A site made of loops poses an awkward chemical problem: exposed backbone groups need hydrogen-bond partners, while the nonpolar side chains between them need cover from water. The site on serine acetyltransferase from Myxococcota combined both demands with a positively charged stretch near the end of the chain.

Target sequence: MLGLGVELVTGTRLHRETRVGAAPHFIHGRNVRIHPDAVIGDRVGIMHDVTIGTRNDIEGAPIIEDDAFIGAGAKVLGPVRVGKGAIVAANSLVVTDVPPGATAMGVPARALPQRKKPRPG

Starting minibinder, 93 residues: PLYTEEDKKELKKRLKLVLKSNGFSDFEIKMILDQIMEAVEDDDPDYIKELIEFVKIMIKQLKKQPPTEENEQLIKRLKGLLKFLKRINKRNQ

Backbone model:
């Protein structure tokens, strides 16, 4: 059971029922709160003082997709998706989706402008 | 090219100052800096305009928060970055 083991090693609180993908890039530091209904993908990094939870008036918990990074002190709240490889910068308040590969920062968080370069393919 | 090597070096310096003062990890600083500088290398004049608007929003958000020494320093560094961005943007009109 990853939830309890993670808490003991990092001093971080992870509810037993939170779904965590394979090989997470581990929760670092203290005071991390992750709602049991949140979905955490593979290789997600989560720094200290992060909250991943619900909002009072909106159903649903966040989905944090593979390879995302959640910076220290960030709050990700409500039925939002943090896209694959996205970065939520330290101390940001995420209450809307973050596109894949985007960096979101601020209170409330806004996505940093992204390149217009053609997609690989 | 829209920007000189001197402009890019100064931009990197100013961005690093902002990111370091915001409690970002070394990982975040590297990733964010690389993203911005790669976009600048594309010579897309709209990117700098969008970055200017983004920085304006960040300053506005910080001004709504309680004043602390950290917030005031960050606002000062963001204002310096904003002034620099506007200058290089205007030069390439």
């Amino acid at each position: 059971m990853l939830g309890l083991g993670v808490e003991l090693v990092t001093g971080t609180r992870l509810h037993r029922e939170t779904r965590v993908g394979a090989a997470p890039h581990f929760i670092h530091g203290r005071n991390v709160r992750i709602h049991p209904d949140a979905v955490i993908g593979d290789r997600v990094g989560i720094m200290h003082d992060v909250t991943i939870g619900t909002r009072n008036d909106i159903e649903g918990a966040p989905i944090i997709e593979d390879d995302a990074f959640i910076g220290a002190g960030a709050k990700v709240l409500g039925p939002v998706r943090v896209g694959k490889g996205a970065i939520v910068a330290a101390n940001s308040l995420v209450v809307t989706d973050v596109p894949p590969g985007a960096t979101a920062m601020g209170v409330p968080a806004r996505a940093l402008p992204q390149r217009k370069k053609p997609r690989p393919g | 090219p829209l920007y000189t090597e001197e402009d890019k070096k100064e931009l990197k310096k100013r961005l690093k100052l902002v990111l370091k003062s915001n409690g970002f990890s070394d990982f975040e600083i590297k990733m964010i800096l690389d993203q911005i500088m790669e976009a600048v290398e594309d010579d897309d004049p709209d990117y700098i305009k969008e970055l200017i608007e983004f920085v304006k929003i960040m300053i506005k958000q910080l001004k709504k928060q309680p004043p602390t020494e950290e917030n005031e320093q960050l606002i000062k560094r963001l204002k310096g970055l904003l002034k620099f961005l506007k200058r290089i943007n205007k030069r390439n009109q």

The binder's second helix ran from target Phe69 past Ile87 and Thr103 to Arg115, and its third lay along target Met105 to Lys116. All structures were computed, and every verdict on binding came from a prediction about the interface, not a measurement. Each step made substitutions in the reference, the best design up to that point.

## Step 1: Positions 22 and 24

The substitutions p.Asn22Met and p.Phe24Asn replaced a first-helix asparagine that grazed target Ala90 and Asn91, and a loop phenylalanine resting on target Ala89, Ala90 and Met105. Predicted binding was stronger, and the variant became the reference. Binder Met22 now lay against target Met105 and made a backbone hydrogen bond to Asn91, while binder Asn24 bonded to the backbone of target Ala90. Together they probably preserved nonpolar cover while satisfying more polar groups.

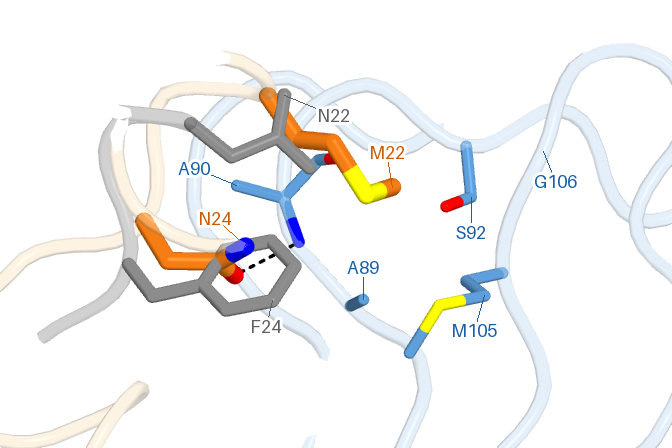
The substitutions p.Asn22Met and p.Phe24Asn, with old side chains gray, new ones orange, and target residues including Ala89, Ala90 and Met105 blue. Throughout, dashed lines are the polar contacts of just the one model drawn; the text follows the consensus of the predictions, so the two can differ.

## Step 2: Positions 54 and 61

In the third helix, p.Phe54Trp enlarged a ring seated against target Met105 and Arg110 through Pro113, and p.Gln61Asp replaced a glutamine that skimmed Val107, Pro108 and Arg110. Predicted affinity was about unchanged, so the reference stood. The tryptophan bonded to the backbone of target Arg110 but lost Ala111, and the aspartate formed a salt bridge with Arg110. These polar gains may only have repaid the cost of shedding water.

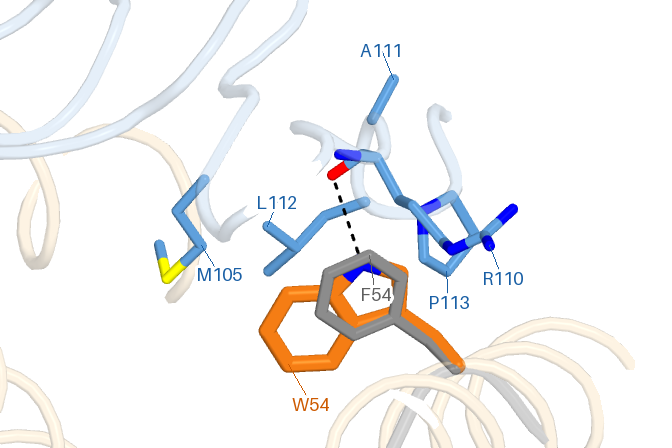
The substitution p.Phe54Trp beside target Met105 and Arg110 through Pro113.

## Step 3: Positions 38, 39 and 51

This step combined p.Glu38Leu and p.Ala39Arg in the second helix with p.Leu51Ser in the third. The glutamate and alanine had touched target Arg115, the former through a salt bridge, and the leucine had met Pro113. Predicted affinity fell sharply, and the variant could not be placed reliably. Charge repulsion near target Arg115 and loss of the leucine's fit were both plausible causes.

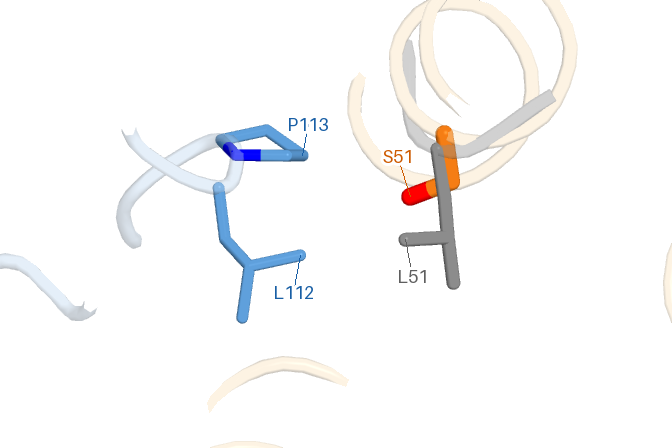
The substitution p.Leu51Ser, overlaid on the reference pose, near target Leu112 and Pro113.

## Step 4: Positions 38 and 54

Here p.Glu38Asp shortened the acid paired with target Arg115, and p.Phe54Trp again enlarged the ring between target Met105 and Pro113. The variant came out level in the prediction and was not kept. Binder Asp38 lost the salt bridge, while Trp54 bonded to the backbone of target Arg110. Either both effects were small or they cancelled.

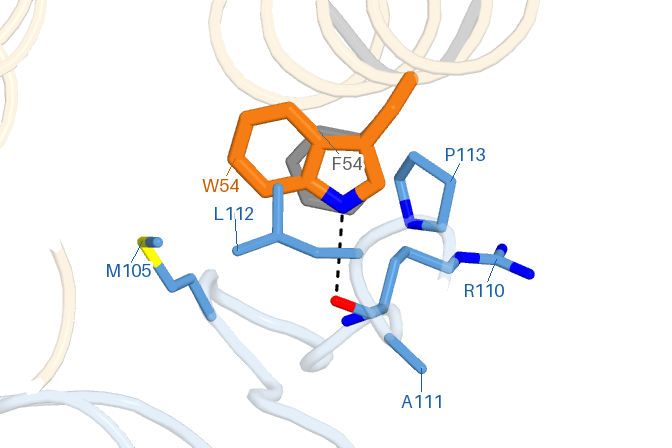
The substitution p.Phe54Trp among target Met105, Arg110, Leu112 and Pro113.

## Step 5: Positions 35, 54 and 61

The substitutions were p.Gln35Arg, p.Phe54Tyr and p.Gln61Ile. Binder Gln35, in the second helix, had hydrogen-bonded to target Gly101 and Thr103; the phenylalanine lay between Met105 and Pro113, and binder Gln61 was peripheral. Predicted affinity rose, making this the new reference.

The arginine bonded to the target backbone at Gly85, Gly101 and Ala102 and leaned on Ile87. The tyrosine kept the ring's contacts and added bonds to the backbone of Met105 and Arg110, while the isoleucine remained marginal. Arginine's long reach and spread of donors suit exposed carbonyls, a likely contribution, although no substitution was tested alone.

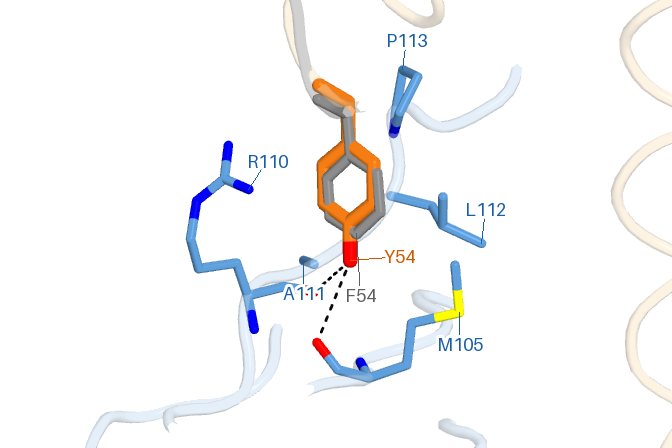
The substitution p.Phe54Tyr with target Met105 and Arg110 through Pro113.

## Step 6: Positions 35 and 42

In the second helix, p.Arg35Leu replaced that backbone-binding arginine, and p.Asp42Ala removed an acid paired with target Arg115. Predicted binding was weaker. The leucine only brushed target Ile87, Gly101 and Thr103, and the alanine scarcely reached Arg115. Neither side chain could replace the lost polar bonds, which probably explained the decline.

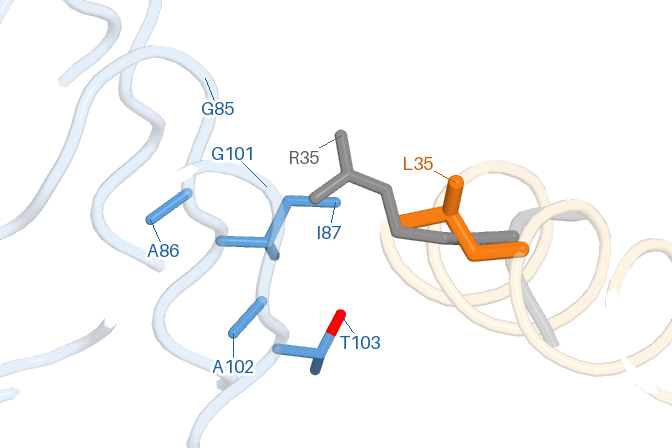
The substitution p.Arg35Leu facing target Gly85 through Ile87 and Gly101 through Thr103.

## Step 7: Positions 38 and 54 revisited

The pair p.Glu38Asp and p.Tyr54Trp altered a partner of target Arg115 and the ring bonded to target Met105 and Arg110. Predicted affinity held about steady, and the reference was retained. The salt bridge disappeared; the tryptophan kept the bond to Arg110 but lost the bond to Met105 and contact with Ala111 and Pro113. Those lost interactions therefore seemed dispensable here.

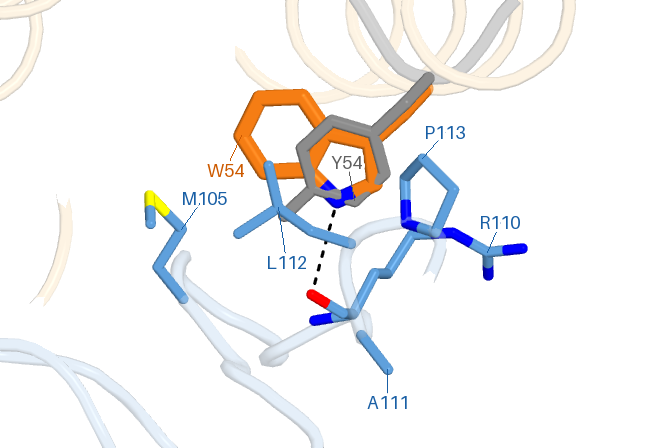
The substitution p.Tyr54Trp beside target Met105 and Arg110 through Pro113.

## Step 8: Positions 24, 35 and 58

Together, p.Asn24Met, p.Arg35Ser and p.Met58Gln changed the loop residue bonded to target Ala90, the arginine spanning Gly85 and Ala102, and a third-helix methionine against Met105. The variant came out far behind in the prediction. Binder Met24 settled on target Ala89 and Met105, but the serine had no lasting contact and the glutamine only faint ones. The new nonpolar contact apparently could not offset the lost bonds and packing.

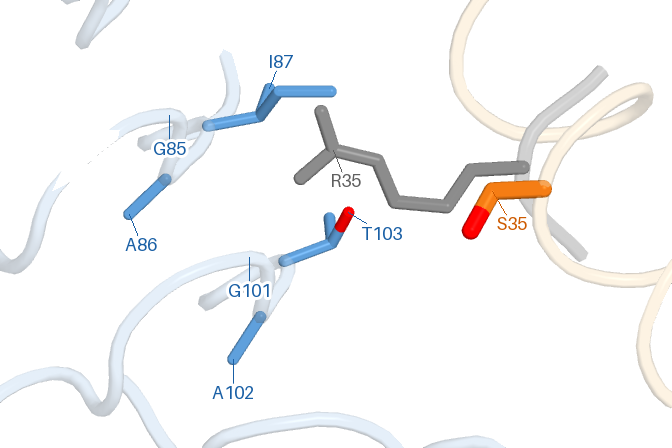
The substitution p.Arg35Ser opposite target Gly85, Ile87, Gly101 and Ala102.

## Step 9: Positions 31, 32 and 50

The substitutions p.Met31Tyr and p.Ile32Asn altered second-helix residues that together covered target Phe69, Ile87, Ala89 and Thr103, while p.Glu50Gln neutralized a third-helix neighbor of Pro113. Predicted affinity was much lower. Binder Tyr31 and Gln50 kept their predecessors' partners, whereas Asn32 was left with glancing contacts. A polar amide on a largely nonpolar patch was thus a likely, though unisolated, cause.

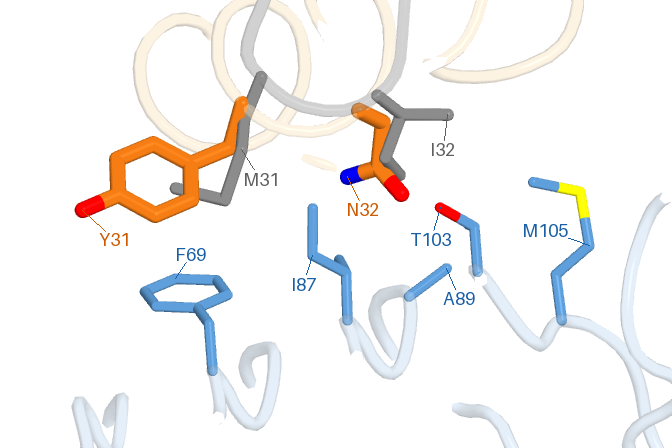
The substitutions p.Ile32Asn and p.Met31Tyr near target Phe69, Ile87, Ala89 and Thr103.

## Step 10: Positions 44, 47 and 50

This step introduced p.Asp44Glu, p.Tyr47Trp and p.Glu50Tyr. The loop aspartate had grazed target Lys116; in the third helix, the tyrosine had bonded to the Pro113 backbone and covered Pro113 and Gln114, and the glutamate had touched Pro113. Predicted binding was far weaker. Binder Glu44 and Tyr50 kept similar contacts, but Trp47 hardly met target Pro113, and binder Glu38 and Asp46 lost their salt bridges. The bulkier rings may have unsettled this whole stretch.

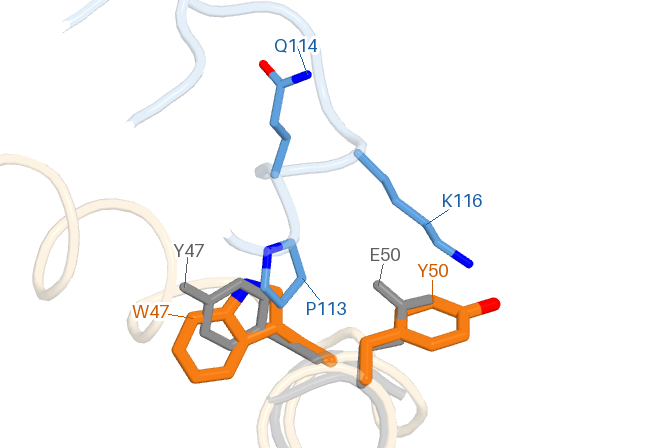
The substitutions p.Tyr47Trp and p.Glu50Tyr beside target Pro113, Gln114 and Lys116.

## Step 11: Positions 24, 31 and 42

With p.Asn24Ala, p.Met31Val and p.Asp42Tyr, the changes reached a hydrogen bond to target Ala90, cover for Phe69 and Ile87, and a salt bridge to Arg115, respectively. Predicted affinity fell steeply. The alanine lost the bond, the valine reached only Ile87, and the tyrosine lay against Arg115 without pairing its charge. Salt bridges from binder Glu38 and Asp46 also vanished, suggesting cumulative damage.

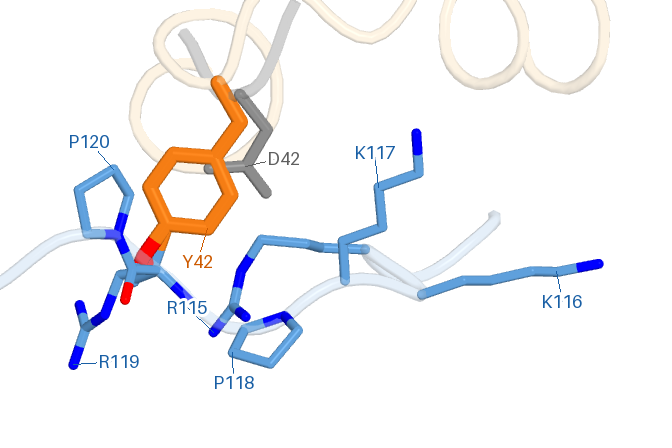
The substitution p.Asp42Tyr alongside target Arg115 through Pro120.

## Step 12: Positions 19 and 51

The substitution p.Leu19Val shortened a first-helix residue in faint contact with target Met105, and p.Leu51Met replaced the leucine against Pro113. The variant finished far behind in the prediction, with no dependable binding arrangement. No contacts were available to explain this, though the leucines' shapes may have supported the binder's own fold.

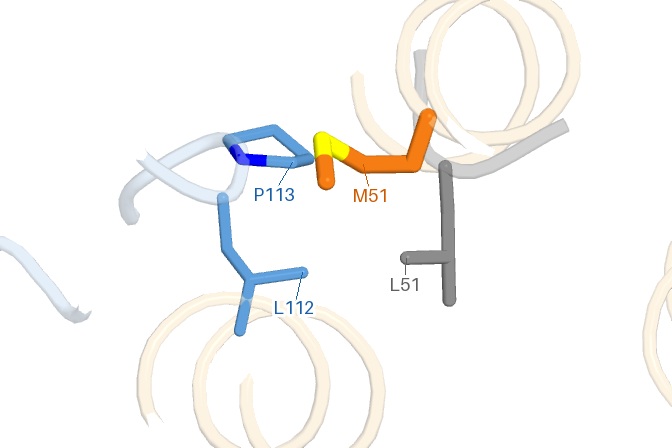
The substitution p.Leu51Met, superimposed on the reference pose, near target Leu112 and Pro113.

## Step 13: Positions 35 and 58

Here p.Arg35Asp reversed the charge facing target Gly85, Gly101 and Ala102, and p.Met58Arg replaced the methionine against target Met105. Predicted binding was much weaker. The aspartate merely skimmed Thr103, and the new arginine met Gly106 and the Pro108 backbone instead of Met105. A carboxylate cannot donate hydrogen bonds to carbonyls, and reduced cover of Met105 may have added to the cost.

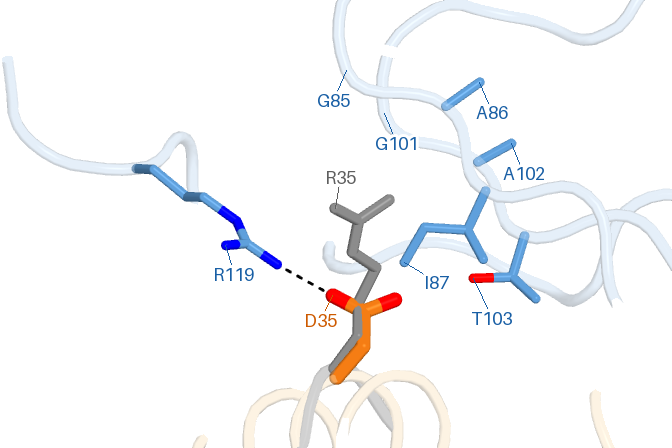
The substitution p.Arg35Asp with target Gly85 through Ile87, Gly101 through Thr103, and Arg119.

## Step 14: Positions 38, 50 and 51

The substitutions p.Glu38Ile, p.Glu50Arg and p.Leu51Arg changed an acid paired with target Arg115 and neighboring residues on Pro113. Predicted affinity was far lower, and the binder's placement was uncertain. Added positive charge may have repelled the target's basic stretch, or losing the leucine may have disturbed helix packing.

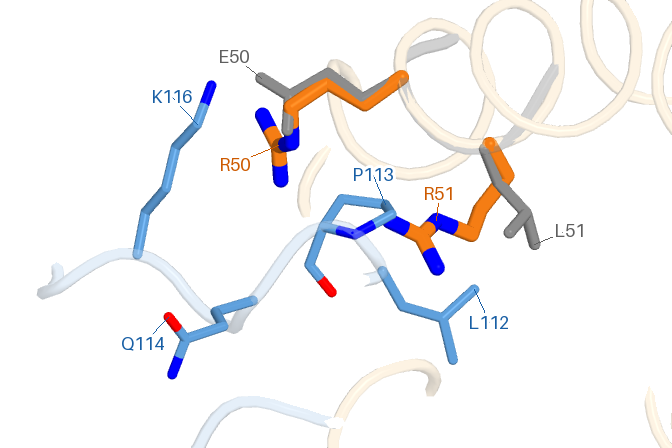
The substitutions p.Leu51Arg and p.Glu50Arg, overlaid on the reference pose, near target Leu112, Pro113, Gln114 and Lys116.

## Step 15: Positions 19, 47 and 61

This step joined p.Leu19Tyr, p.Tyr47Lys and p.Ile61Thr. Of the old residues, only the tyrosine had engaged the target closely, at Pro113 and Gln114. The prediction put the variant far behind and gave no trustworthy placement. Exchanging that ring for a positive charge near target Lys116, or crowding the fold at binder position 19, could have been responsible.

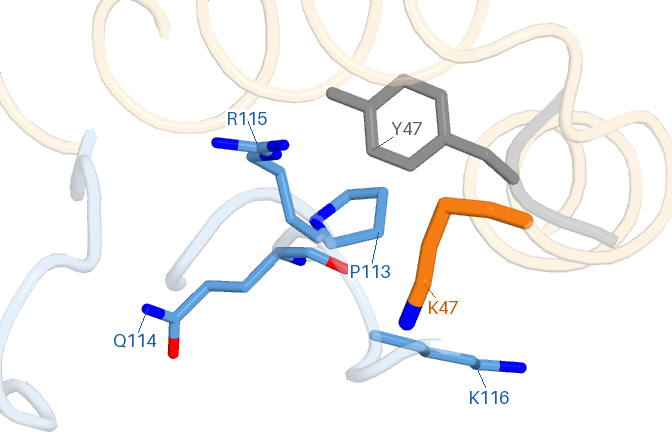
The substitution p.Tyr47Lys, superimposed on the reference pose, beside target Pro113 through Lys116.

## Step 16: Positions 22, 28 and 38

The substitutions were p.Met22Glu, p.Glu28Lys and p.Glu38Asp. Binder Met22 had engaged target Asn91 and Met105, second-helix Glu28 had met target Phe69 and the Ala72 backbone, and Glu38 had paired with target Arg115. Predicted affinity fell greatly. The binder shifted: Glu22 had no stable contact, Lys28 lay on target Met105, and Asn24 and Phe27 left target Ala90 and Phe69, respectively. Since Asp38 had been tolerated earlier, the other substitutions were the likelier causes.

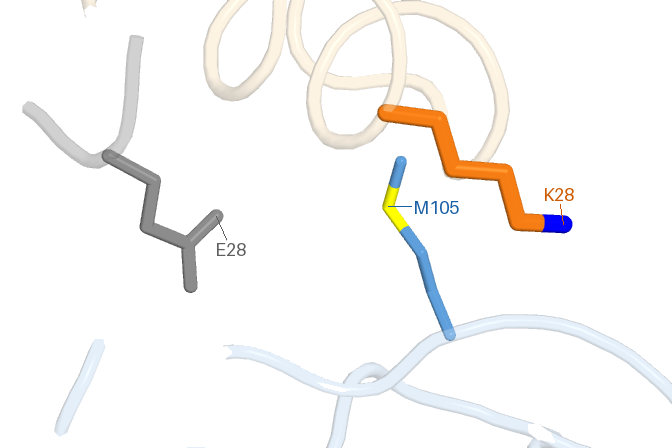
The substitution p.Glu28Lys near target Met105, with the reference binder laid onto the variant's pose.

## The resulting design

The best design was the reference from step 5, carrying p.Asn22Met, p.Phe24Asn, p.Gln35Arg, p.Phe54Tyr and p.Gln61Ile. Its predicted binding was far stronger than that of the starting design, and its interface was modelled with confidence.

Final sequence: PLYTEEDKKELKKRLKLVLKSMGNSDFEIKMILDRIMEAVEDDDPDYIKELIEYVKIMIKILKKQPPTEENEQLIKRLKGLLKFLKRINKRNQ

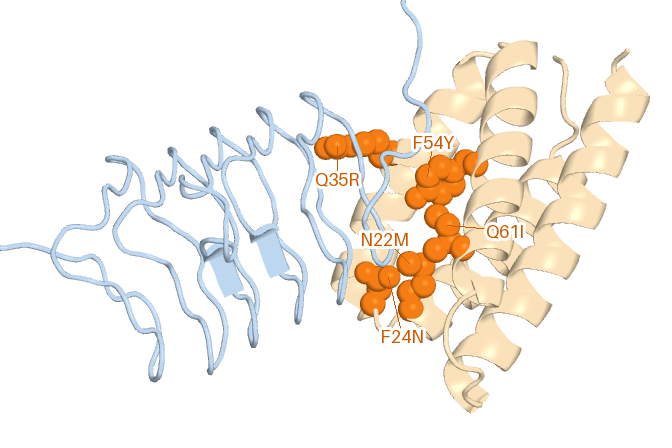
The final complex, with the target pale blue, the binder pale orange, and side chains differing from the start as orange spheres.

Because substitutions came in groups, preferences at single positions remained inferences. The predictions favored side chains that hydrogen-bond to the target's loop backbone: binder Arg35 at target Gly85, Gly101 and Ala102, Asn24 at target Ala90, and Tyr47 at target Pro113. They also favored nonpolar cover, from binder Met22 and Met58 over target Met105, and from Met31 and Ile32 around target Ile87. Binder position 54 accepted each aromatic ring tried, and position 61 appeared peripheral. Acids at binder positions 42 and 46 complemented target Arg115 and Lys116, while position 38 tolerated either acid.

The predictions disfavored combinations that shortened binder Arg35, replaced Tyr47, put polar groups on the nonpolar patches, or added positive charge opposite the target's basic stretch. They also favored keeping binder Leu19 and Leu51, where even a conservative pair of substitutions made predicted binding far weaker.